The starting design is an antibody Fv that sits across a largely helical face of FliS, a flagellar secretion chaperone, here from an unclassified member of candidate division Zixibacteria.

Target sequence: MMNNNVKKYEAVDTLGRTSVELVVKVYDGAIASLKQAAGAYQKGQTKEGYDSIEKAKKFVVHLYTTLDEDKGQDIARRLSQLYAYVIEKLNIVQATKDLSLIDDSITVLSNVREGWDQLAGQIKHTTAKTENEPHQEKPVRGVSFSI

Starting design: VH: EVQLVQSGAEVKKPGASVKVSCKASGYTFGHYTMYWVRQAPGQGLEWIGEIFPMVGKTNFNEKFKSRATLTVDTSTSTAYLELSSLRSEDTAVYYCARGPSDGYWGQGTLVTVSS VL: DIQMTQSPSSLSASVGDRVTITCKASQNIIFSLAWFQQKPGKAPKGLIRSATSLESGVPSRFSGSGSGTDFTLTISSLQPEDFATYYCQQGNSKPYTFGQGTKVEIK

Folding the sequences together gives this model.
């Protein structure tokens, strides 16, 4: 039910501003959670820090699992690698409380967020080129996404 | 190991342009911004701007925005700073540095602007 | 732009001395402050990130403290290789400005 509604929403709005806005909100959620974690660790609030990192990881995992590598080709692959890299850093934070790893994660996610309109344009441009070649590797967009 | 290797020293006349390269190795180039920083003789450090290689997004110190161009070549893991309309006060050592300021700097490139 | 002001501009010290350098930001930068060491003719070398985090390979005699607007670099027992110029840099708001530097000289 809920995943179906998310898929239908994306199918209806994926070519519009709403899809970009939803991704940006997920980035903002991750960044806000990381800032909360940094503040908690600075105050010695280890449990609150740990829980805030867990929340940030959930946002990044969401970005990772909803990434369509077939549509984005090279850019999607690079984003997938970046998200895995961020998750690894955040796992280390939970073991070490190293604020610099939180700062690094905030920085890289902010950089991607700031450039998201350019990334989204590249994804749309790649999709348009594929859709102009009928019988191609891009059936995912119209039909298969519902699975 | 992380390395940033810059192109050699340049001597330019006022009004010319200079292009400094910075070849990165030992890390995933697309994961980190590249900062450009300069240091005039006997002076402190001045942040020029940055580029995020994954998307080519740039941000500049306003002082340089009209004259500086930052680019990357992801196939060679190389970043470039081009500074146009050079003046004598642009004489400086120019550094690339990996962002966020995590301690990896190029060796510096001396650019001398003289008539 | 956030102005970063270091104090002192220079100091003279002997091997074994405790050295303290301060950096004050014109606006709240939370914890986004780095410290660098630079020797003549060399690129800056990172010492501390995020106010307190020691870079890999940096001796434990170096420490950083502070948050908000007031930050301190401390060298607990100065060594001969520590005579250099030290810079702070904020990473909170672009442009990422530097302090003017503090030269540490042999007394």
């Amino acid at each position: 039910m809920m995943n179906n509604n998310v898929k239908k929403y994306e199918a209806v709005d994926t070519l519009g501003r709403t899809s970009v806005e939803l991704v940006v909100k997920v980035y903002d959620g991750a960044i806000a959670s990381l800032k909360q974690a940094a503040g908690a660790y600075q105050k010695g609030q280890t449990k609150e820090g740990y829980d805030s990192i867990e929340k940030a990881k959930k946002f990044v995992v969401h970005l990772y699992t909803t990434l369509d590598e077939d549509k984005g080709q090279d850019i999607a692959r690079r984003l997938s690698q970046l998200y895995a890299y961020v998750i690894e850093k955040l796992n280390i934070v939970q073991a070490t409380k190293d604020l610099s790893l939180i700062d690094d994660s905030i920085t890289v996610l902010s950089n991607v967020r700031e450039g998201w309109d350019q990334l989204a344009g590249q994804i749309k441009h790649t999709t348009a080129k594929t859709e102009n070649e009928p019988h191609q590797e891009k059936p995912v967009r119209g039909v298969s996404f519902s699975i | 190991e992380v390395q940033l290797v810059q192109s050699g020293a340049e001597v330019k006349k006022p009004g010319a342009s200079v292009k400094v390269s910075c070849k990165a190795s030992g890390y995933t180039f697309g994961h980190y911004t590249m900062y450009w920083v300069r240091q005039a003789p006997g002076q402190g450090l001045e942040w020029i701007g940055e580029i995020f290689p994954m998307v080519g997004k740039t941000n500049f110190n306003e002082k340089f925005k009209s004259r500086a161009t930052l680019t990357v070549d992801t196939s060679t893991s190389t970043a470039y700073l081009e500074l146009s309309s050079l003046r004598s006060e642009d004489t400086a050592v120019y550094y690339c540095a990996r962002g966020p300021s995590d301690g990896y700097w190029g060796q510096g490139t001396l650019v001398t602007v003289s008539s | 732009d956030i102005q970063m002001t270091q104090s002192p501009s220079s100091l003279s010290a002997s091997v074994g001395d405790r050295v303290t350098i301060t950096c004050k930001a014109s606006q709240n930068i939370i914890f986004s402050l780095a410290w660098f060491q630079q020797k003549p003719g060399k690129a800056p070398k990172g010492l501390i990130r995020s106010a307190t985090s020691l870079e890999s390979g940096v001796p434990s005699r170096f420490s950083g403290s502070g948050s908000g607007t007031d930050f301190t670099l401390t060298i607990s027992s100065l060594q001969p290789e520590d005579f250099a110029t030290y810079y702070c840099q904020q990473g909170n708001s672009k442009p990422y400005t530097f302090g003017q530097g503090t030269k540490v000289e042999i007394k």

All structures and outcomes here are computed, not measured. The prefixes H: and L: mark the binder's heavy and light chains, target residues have no prefix, and numbering is sequential along each chain.

On the heavy side, H:His31, H:Tyr32, H:Phe52 and H:Met54 cover a mostly nonpolar patch that includes Leu79, Leu82, Tyr85, Val108 and Val112. The light chain lies over Leu99 and its acidic neighbours Asp98, Asp103 and Asp104. Both chains reach Glu114.

What happens with isoleucine in place of H:Ser101 and tyrosine in place of L:Ile30, two loop residues that make no consistent contact with the target? The modelled interface deteriorates sharply, and no reliable pose emerges. The contacts do not explain why, though larger side chains might disturb the loops.

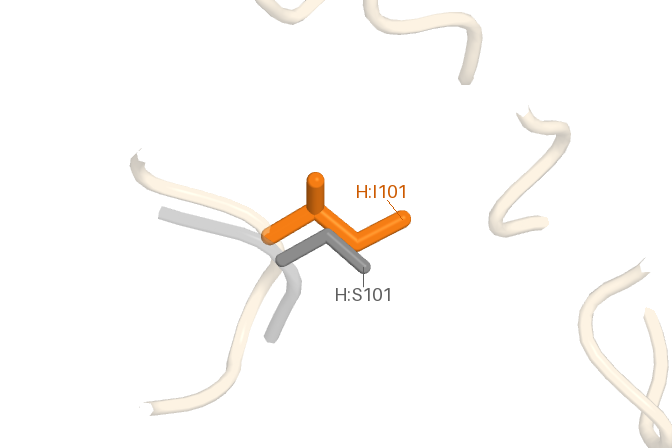
Isoleucine (orange) in place of H:Ser101 (gray), with no target residue, otherwise drawn in blue, near enough to appear. These views use one predicted model apiece and draw its polar contacts as dashes; the text goes by what most predictions agree on, which may be fewer bonds.

How does the starting design respond to leucine in place of H:His31, which rests on Leu82 and Tyr85, and aspartate in place of L:Asn92, which has no regular partner? Its modelled interface deteriorates severely, leaving the placement uncertain. Losing the histidine ring could matter, as could adding negative charge near an acidic surface.

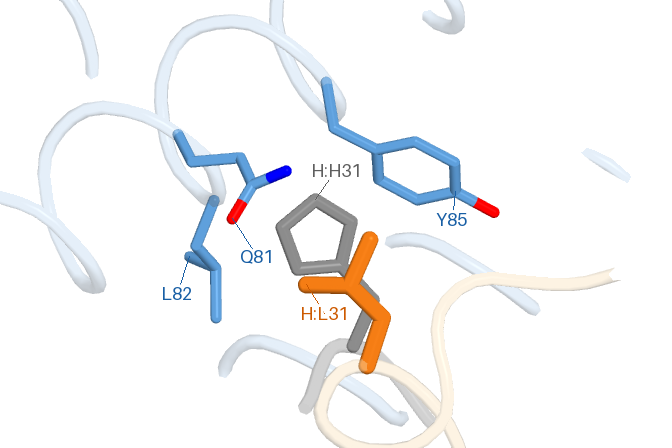
Leucine in place of H:His31, with Gln81, Leu82 and Tyr85.

What about arginine in place of both H:Tyr32, which lies against Tyr85 and hydrogen-bonds to it, and L:Ser32, which only grazes Asp103? The modelled interface improves greatly, and this variant becomes the running best, carrying both arginines forward. In a shifted pose, H:Arg32 forms a salt bridge with Asp104. L:Arg32 forms one with Asp103, hydrogen-bonds to that residue's backbone and to Thr107, and leans on Ile106. Nearby, L:Ile30 now meets Lys35 and L:Phe31 reaches Ile106. Long, positive side chains probably suit the adjacent aspartates, though this variant cannot divide the credit between them.

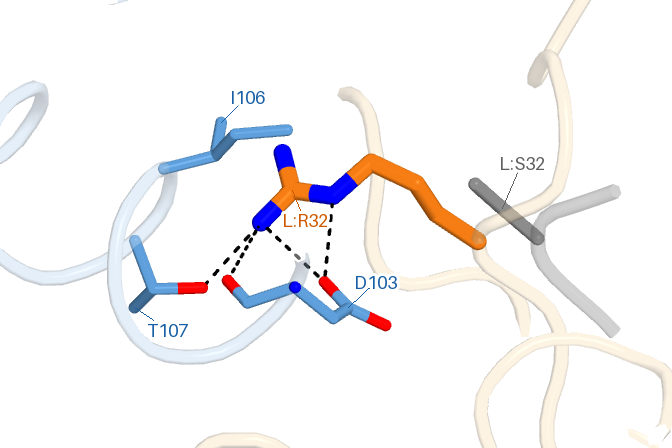
Arginine in place of L:Ser32, with Asp103, Ile106 and Thr107.

What follows from tyrosine in place of both H:Arg32, the partner of Asp104, and L:Ser50, which nestles against Leu99, Ser100 and Asp103 and hydrogen-bonds to that aspartate? The modelled interface deteriorates greatly, with no dependable pose. Since the starting design accommodates H:Tyr32, crowding at the snug serine site is a plausible cause, but the removed salt bridge may also count.

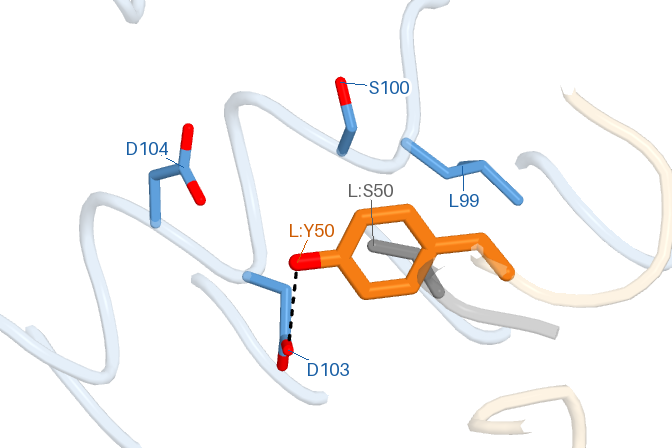
Tyrosine in place of L:Ser50, with Leu99, Ser100, Asp103 and Asp104.

How does a variant fare with valine in place of H:Pro53, which makes no lasting contact, and tyrosine in place of L:Phe31, whose ring lies among Ala38, Leu99, Asp103 and Ile106? There is a large deterioration in the modelled interface. The tyrosine reaches Gln42 and hydrogen-bonds to Asp103, and H:Thr33 bonds to Asn111. However, the pose shifts: the ring leaves Ile106, L:Arg32 loses Ile106 and Thr107, and L:Ile30 loses Lys35. The new hydrogen bonds apparently cannot repay this disruption, which either replacement could cause.

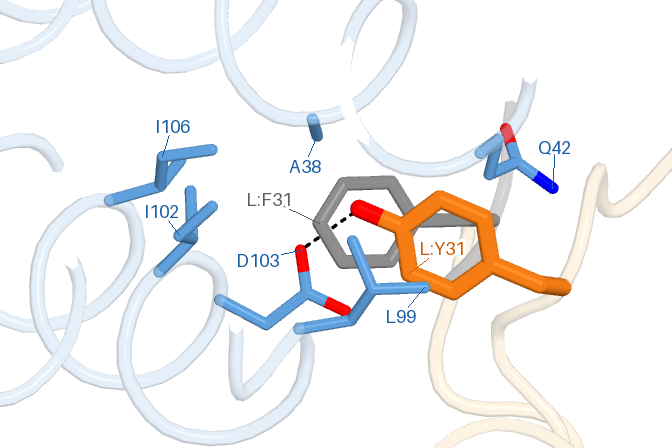
Tyrosine in place of L:Phe31, with Ala38, Gln42, Leu99, Asp103 and Ile106.

What if leucine goes in place of both H:Val55, which touches Leu119 and Phe145, and H:Lys57, which runs along Glu114 and Gly115? The modelled interface holds about level, and neither replacement is kept. With the pose shifted, H:Leu55 merely brushes Ile75, Asn111, Val112 and Gly115, while H:Leu57 still meets Glu114. H:Thr33 gains a hydrogen bond to Asn111 as L:Arg49 loses one to Ser100. The lysine's charge seems dispensable, perhaps because it forms no salt bridge here.

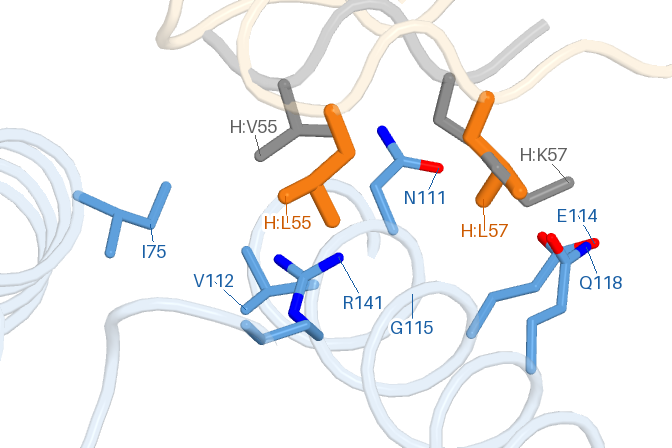
Leucines in place of H:Val55 and H:Lys57, with Ile75, Asn111, Val112, Glu114 and Gly115.

And if leucine in place of H:Val55 comes with serine in place of L:Arg32, which engages Asp103, Ile106 and Thr107? The modelled interface deteriorates. The pose moves, the leucine again makes only glancing contacts, and the serine scarcely reaches Asp103. Because the same leucine is tolerated in the previous variant, the missing arginine is the likelier cause.

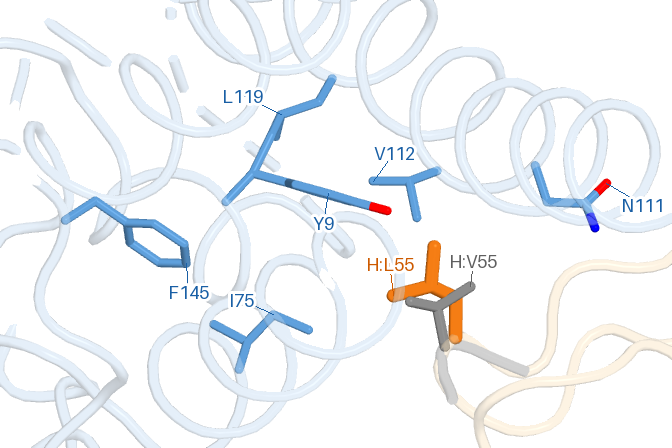
Leucine in place of H:Val55, with Ile75, Asn111, Val112, Leu119 and Phe145.

What is the effect of threonine in place of H:Gly30, which has no stable contact, and phenylalanine in place of H:His31, the neighbour of Leu82 and Tyr85? The modelled interface is essentially unchanged, so the running best stands. The threonine finds no partner, while the phenylalanine keeps both contacts and adds Gln81. Either flat ring appears able to cover this patch.

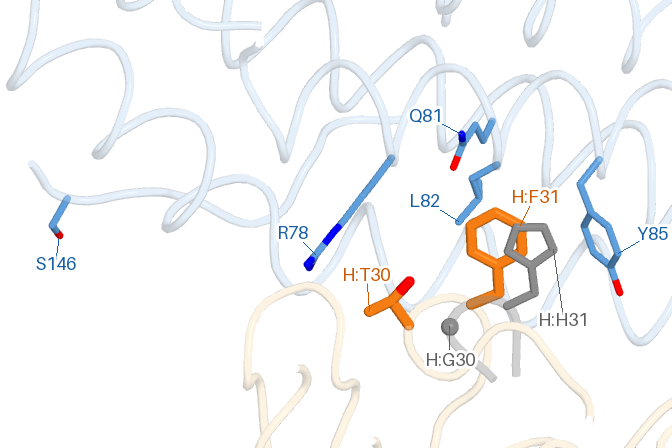
Phenylalanine in place of H:His31 and threonine in place of H:Gly30, with Arg78, Gln81, Leu82 and Tyr85.

What comes of glutamine in place of H:Glu50, which just reaches Asn111, and glutamate in place of L:Arg32, the salt-bridge partner of Asp103? The modelled interface deteriorates steeply. The glutamine skims Asn111 and Glu114, and the glutamate puts a negative charge beside Asp103. L:Arg49 gains a salt bridge to Asp103 and H:Thr33 a bond to Asn111, but contacts elsewhere with Lys35, Ser100 and Asp104 are lost. Repulsion would explain why this variant fares worse than the one with a neutral serine at the same light-chain position.

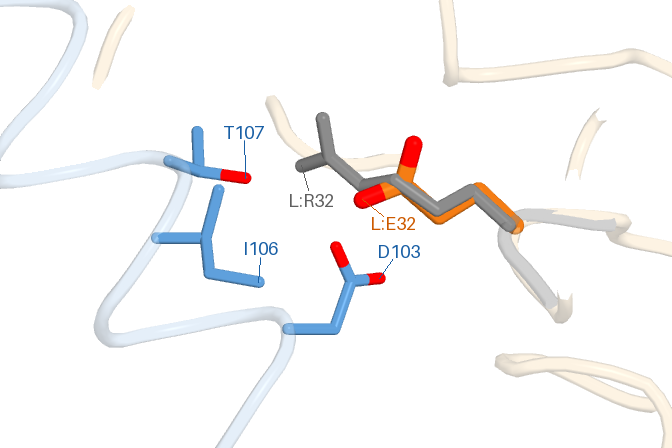
Glutamate in place of L:Arg32, with Asp103, Ile106 and Thr107.

How does the running best take glutamine in place of H:Arg32, paired with Asp104, and leucine in place of L:Phe31, set among Ala38, Leu99, Asp103 and Ile106? Its modelled interface deteriorates heavily, and the binder cannot be placed with confidence. A positive charge and a broad aromatic surface disappear together, and either loss might be responsible.

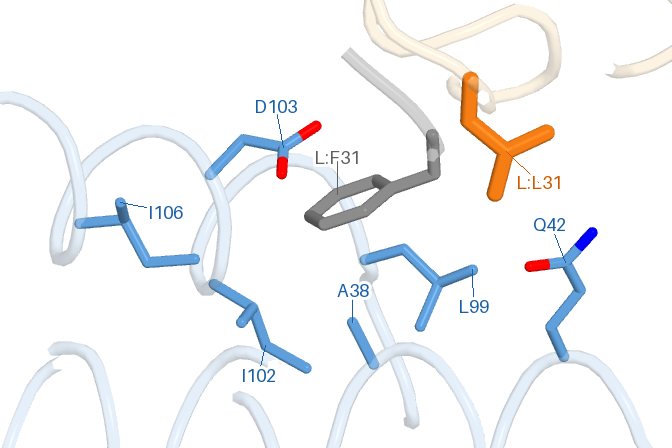
Leucine in place of L:Phe31, with Ala38, Leu99, Ile102, Asp103 and Ile106.

What results from arginine in place of H:Gly30, which has no regular partner, and tyrosine in place of L:Arg49, a framework residue that hydrogen-bonds to Ser100 and forms a salt bridge with Asp104? A severe deterioration of the modelled interface follows, with no trustworthy pose. Tyrosine cannot supply that salt bridge, which may be the reason, although a bulky replacement for glycine could also strain the heavy-chain loop.

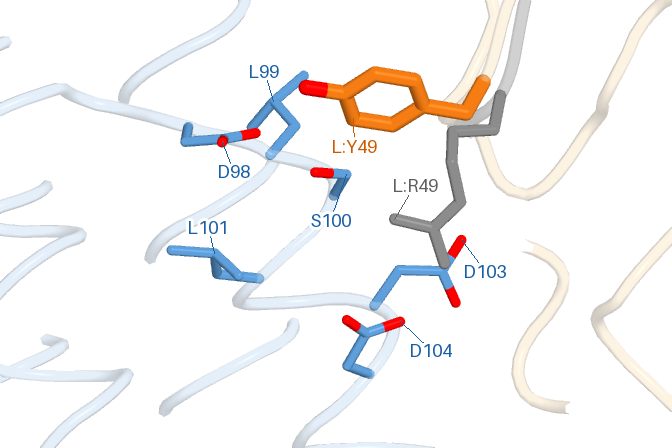
Tyrosine in place of L:Arg49, overlaid on the earlier design's pose, with Ser100, Asp103 and Asp104.

What happens with phenylalanine in place of H:Pro53, which lacks a steady partner, and tryptophan in place of L:Phe31, the ring beside Ala38, Leu99, Asp103 and Ile106? Here the modelled interface deteriorates. In a shifted pose, tryptophan trades Leu99 for Gln42, L:Ile30 leaves Lys35, and L:Arg32 leaves Ile106. The site may fit phenylalanine better than larger or more polar rings, but both the tyrosine and tryptophan variants also remove H:Pro53, which could matter for loop shape.

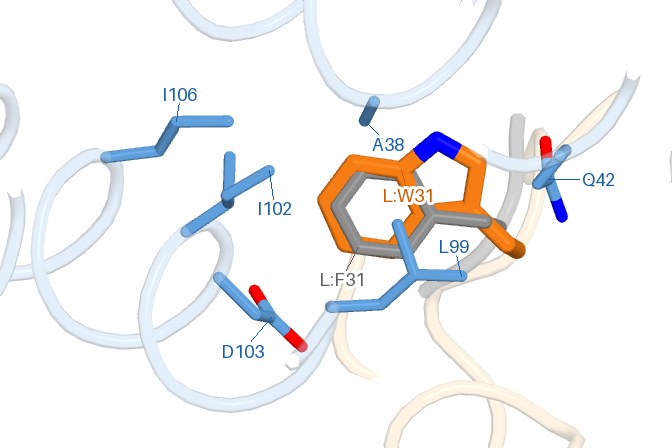
Tryptophan in place of L:Phe31, with Ala38, Gln42, Leu99, Asp103 and Ile106.

How about valine in place of H:Ile51, which makes no consistent contact, and methionine in place of H:Phe52, which covers Asn111 and Val112? The modelled interface stays much the same, and the pair is not carried forward. Valine gains no contact, and methionine retains only Asn111. A flexible nonpolar side chain seems an adequate substitute for this ring.

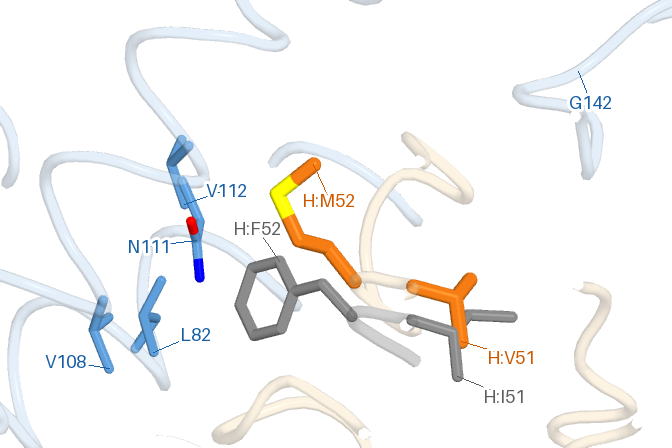
Methionine in place of H:Phe52 and valine in place of H:Ile51, with Val108, Asn111 and Val112.

What if tyrosine in place of H:Asn59, which hydrogen-bonds to Glu114, accompanies asparagine in place of L:Arg32, which spans Asp103, Ile106 and Thr107? The modelled interface deteriorates drastically, and the pose becomes uncertain. Asparagine lacks arginine's reach and charge, in keeping with the other losses at that position, but disturbing the Glu114 bond may add to the damage.

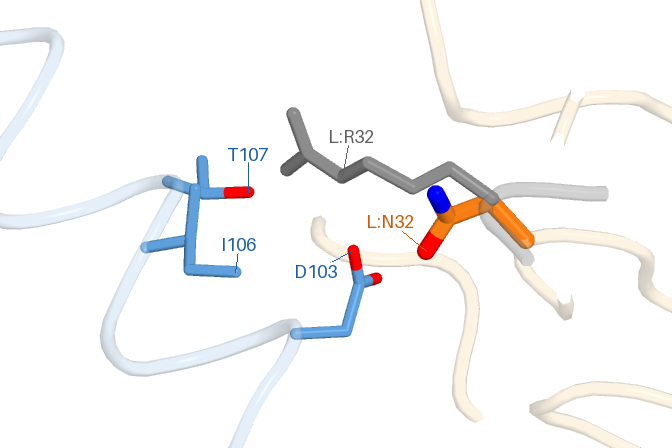
Asparagine in place of L:Arg32, with Asp103, Ile106 and Thr107.

What follows from serine in place of H:Phe29 and proline in place of L:Ala51, where neither original residue keeps contact with the target? The modelled interface improves, and both replacements join the running best. The serine has no regular partner and the proline only brushes Gln42. Elsewhere, H:His31 and H:Pro100 reach Val108 and H:Val55 reaches Gly115, while L:Arg49 loses its hydrogen bond to Ser100. The benefit is probably indirect, through the way the loops settle, and cannot be assigned to either replacement.

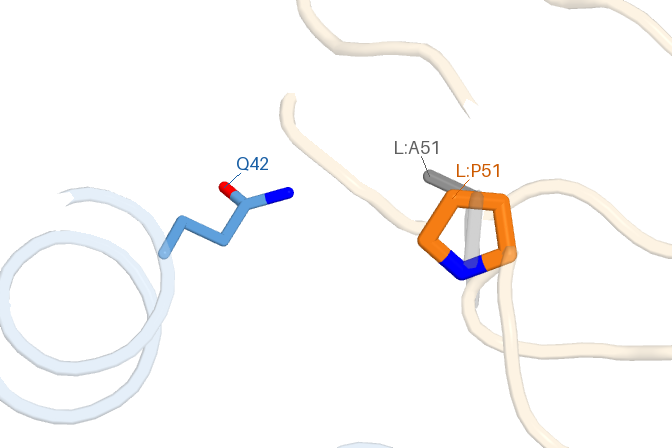
Proline in place of L:Ala51, with Gln42.

How does this running best respond to arginine in place of H:Phe52, still over Asn111 and Val112, and isoleucine in place of H:Val55, now against Gly115, Gln118 and Leu119? The modelled interface deteriorates sharply, with no convincing placement. A charge may be unwelcome where phenylalanine and methionine both serve, or the isoleucine may crowd the helix.

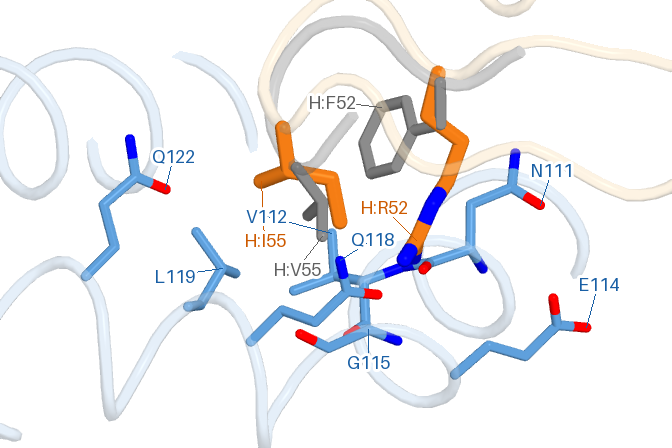
Arginine in place of H:Phe52 and isoleucine in place of H:Val55, overlaid on the earlier design's pose, with Asn111, Val112, Gly115, Gln118 and Leu119.

What is the effect of alanine in place of L:Arg49, which lies on Ser100 and pairs with Asp104, and arginine in place of L:Lys94, which hydrogen-bonds to Asn111 and pairs with Glu114? The modelled interface deteriorates greatly. Alanine loses touch with the target, and L:Arg94 keeps the Glu114 salt bridge but not the Asn111 bond. H:Arg32 picks up a salt bridge to Asp104, yet H:Pro100 leaves Asp104 and Thr107, and H:Asn59 loses its bond to Glu114. Removing the framework arginine is a likely contributor, though the two replacements are not separated.

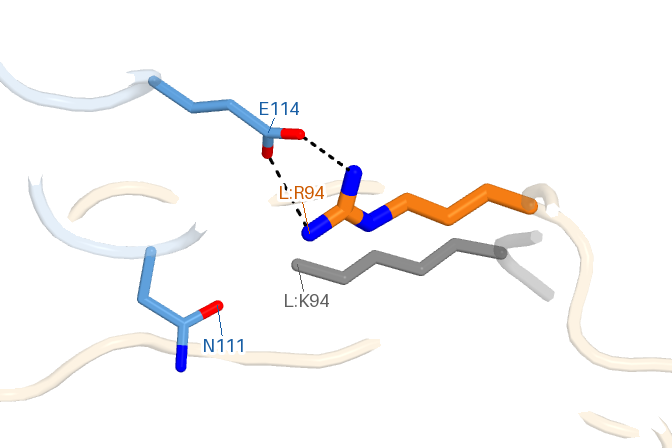
Arginine in place of L:Lys94, with Asn111 and Glu114.

The best design overall has serine in place of H:Phe29, arginine in place of both H:Tyr32 and L:Ser32, and proline in place of L:Ala51. Its modelled interface improves greatly on the start and is predicted with confidence.

Final design: VH: EVQLVQSGAEVKKPGASVKVSCKASGYTSGHRTMYWVRQAPGQGLEWIGEIFPMVGKTNFNEKFKSRATLTVDTSTSTAYLELSSLRSEDTAVYYCARGPSDGYWGQGTLVTVSS VL: DIQMTQSPSSLSASVGDRVTITCKASQNIIFRLAWFQQKPGKAPKGLIRSPTSLESGVPSRFSGSGSGTDFTLTISSLQPEDFATYYCQQGNSKPYTFGQGTKVEIK

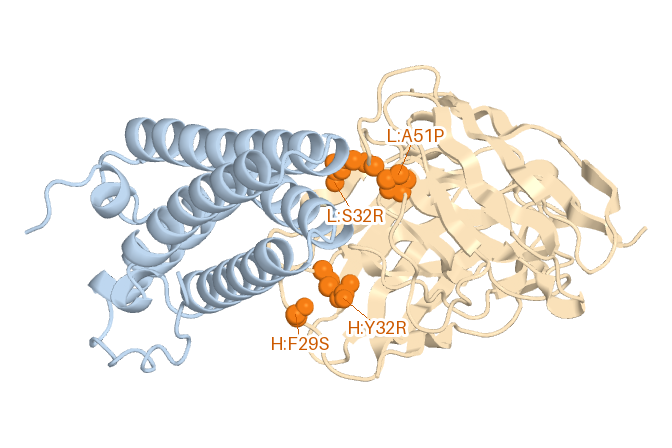
The whole final complex, with the target pale blue, the binder pale orange, and side chains that differ from the start as orange spheres.

Against this target, the predictions chiefly favor long, positive side chains facing Asp103 and Asp104. L:Arg32 has the best support, combining a salt bridge to Asp103 with hydrogen bonds and contact with Ile106, while L:Arg49 serves Asp104. The role of H:Arg32 is less certain, since its salt bridge does not persist in the final design. Around these charges, the predictions favor phenylalanine at L:31 against Ala38, Leu99, Ile102 and Ile106, and a small hydrogen-bonding residue at L:50.

Across the rest of the site, they favor a ring at H:31 over Leu82 and Tyr85, and a nonpolar side chain at H:52. H:Met54, H:Val55 and H:Pro100 supply further packing, and L:Lys94 and H:Asn59 give Glu114 polar partners. Residues with little direct contact deserve attention too, as serine at H:29 and proline at L:51 help as a pair.

The choices to avoid are a short or acidic side chain at L:32, loss of the arginine at L:49, bulk at L:50, charge at H:52, and tyrosine, tryptophan or leucine at L:31. Each of these warnings is an inference from replacements made in pairs.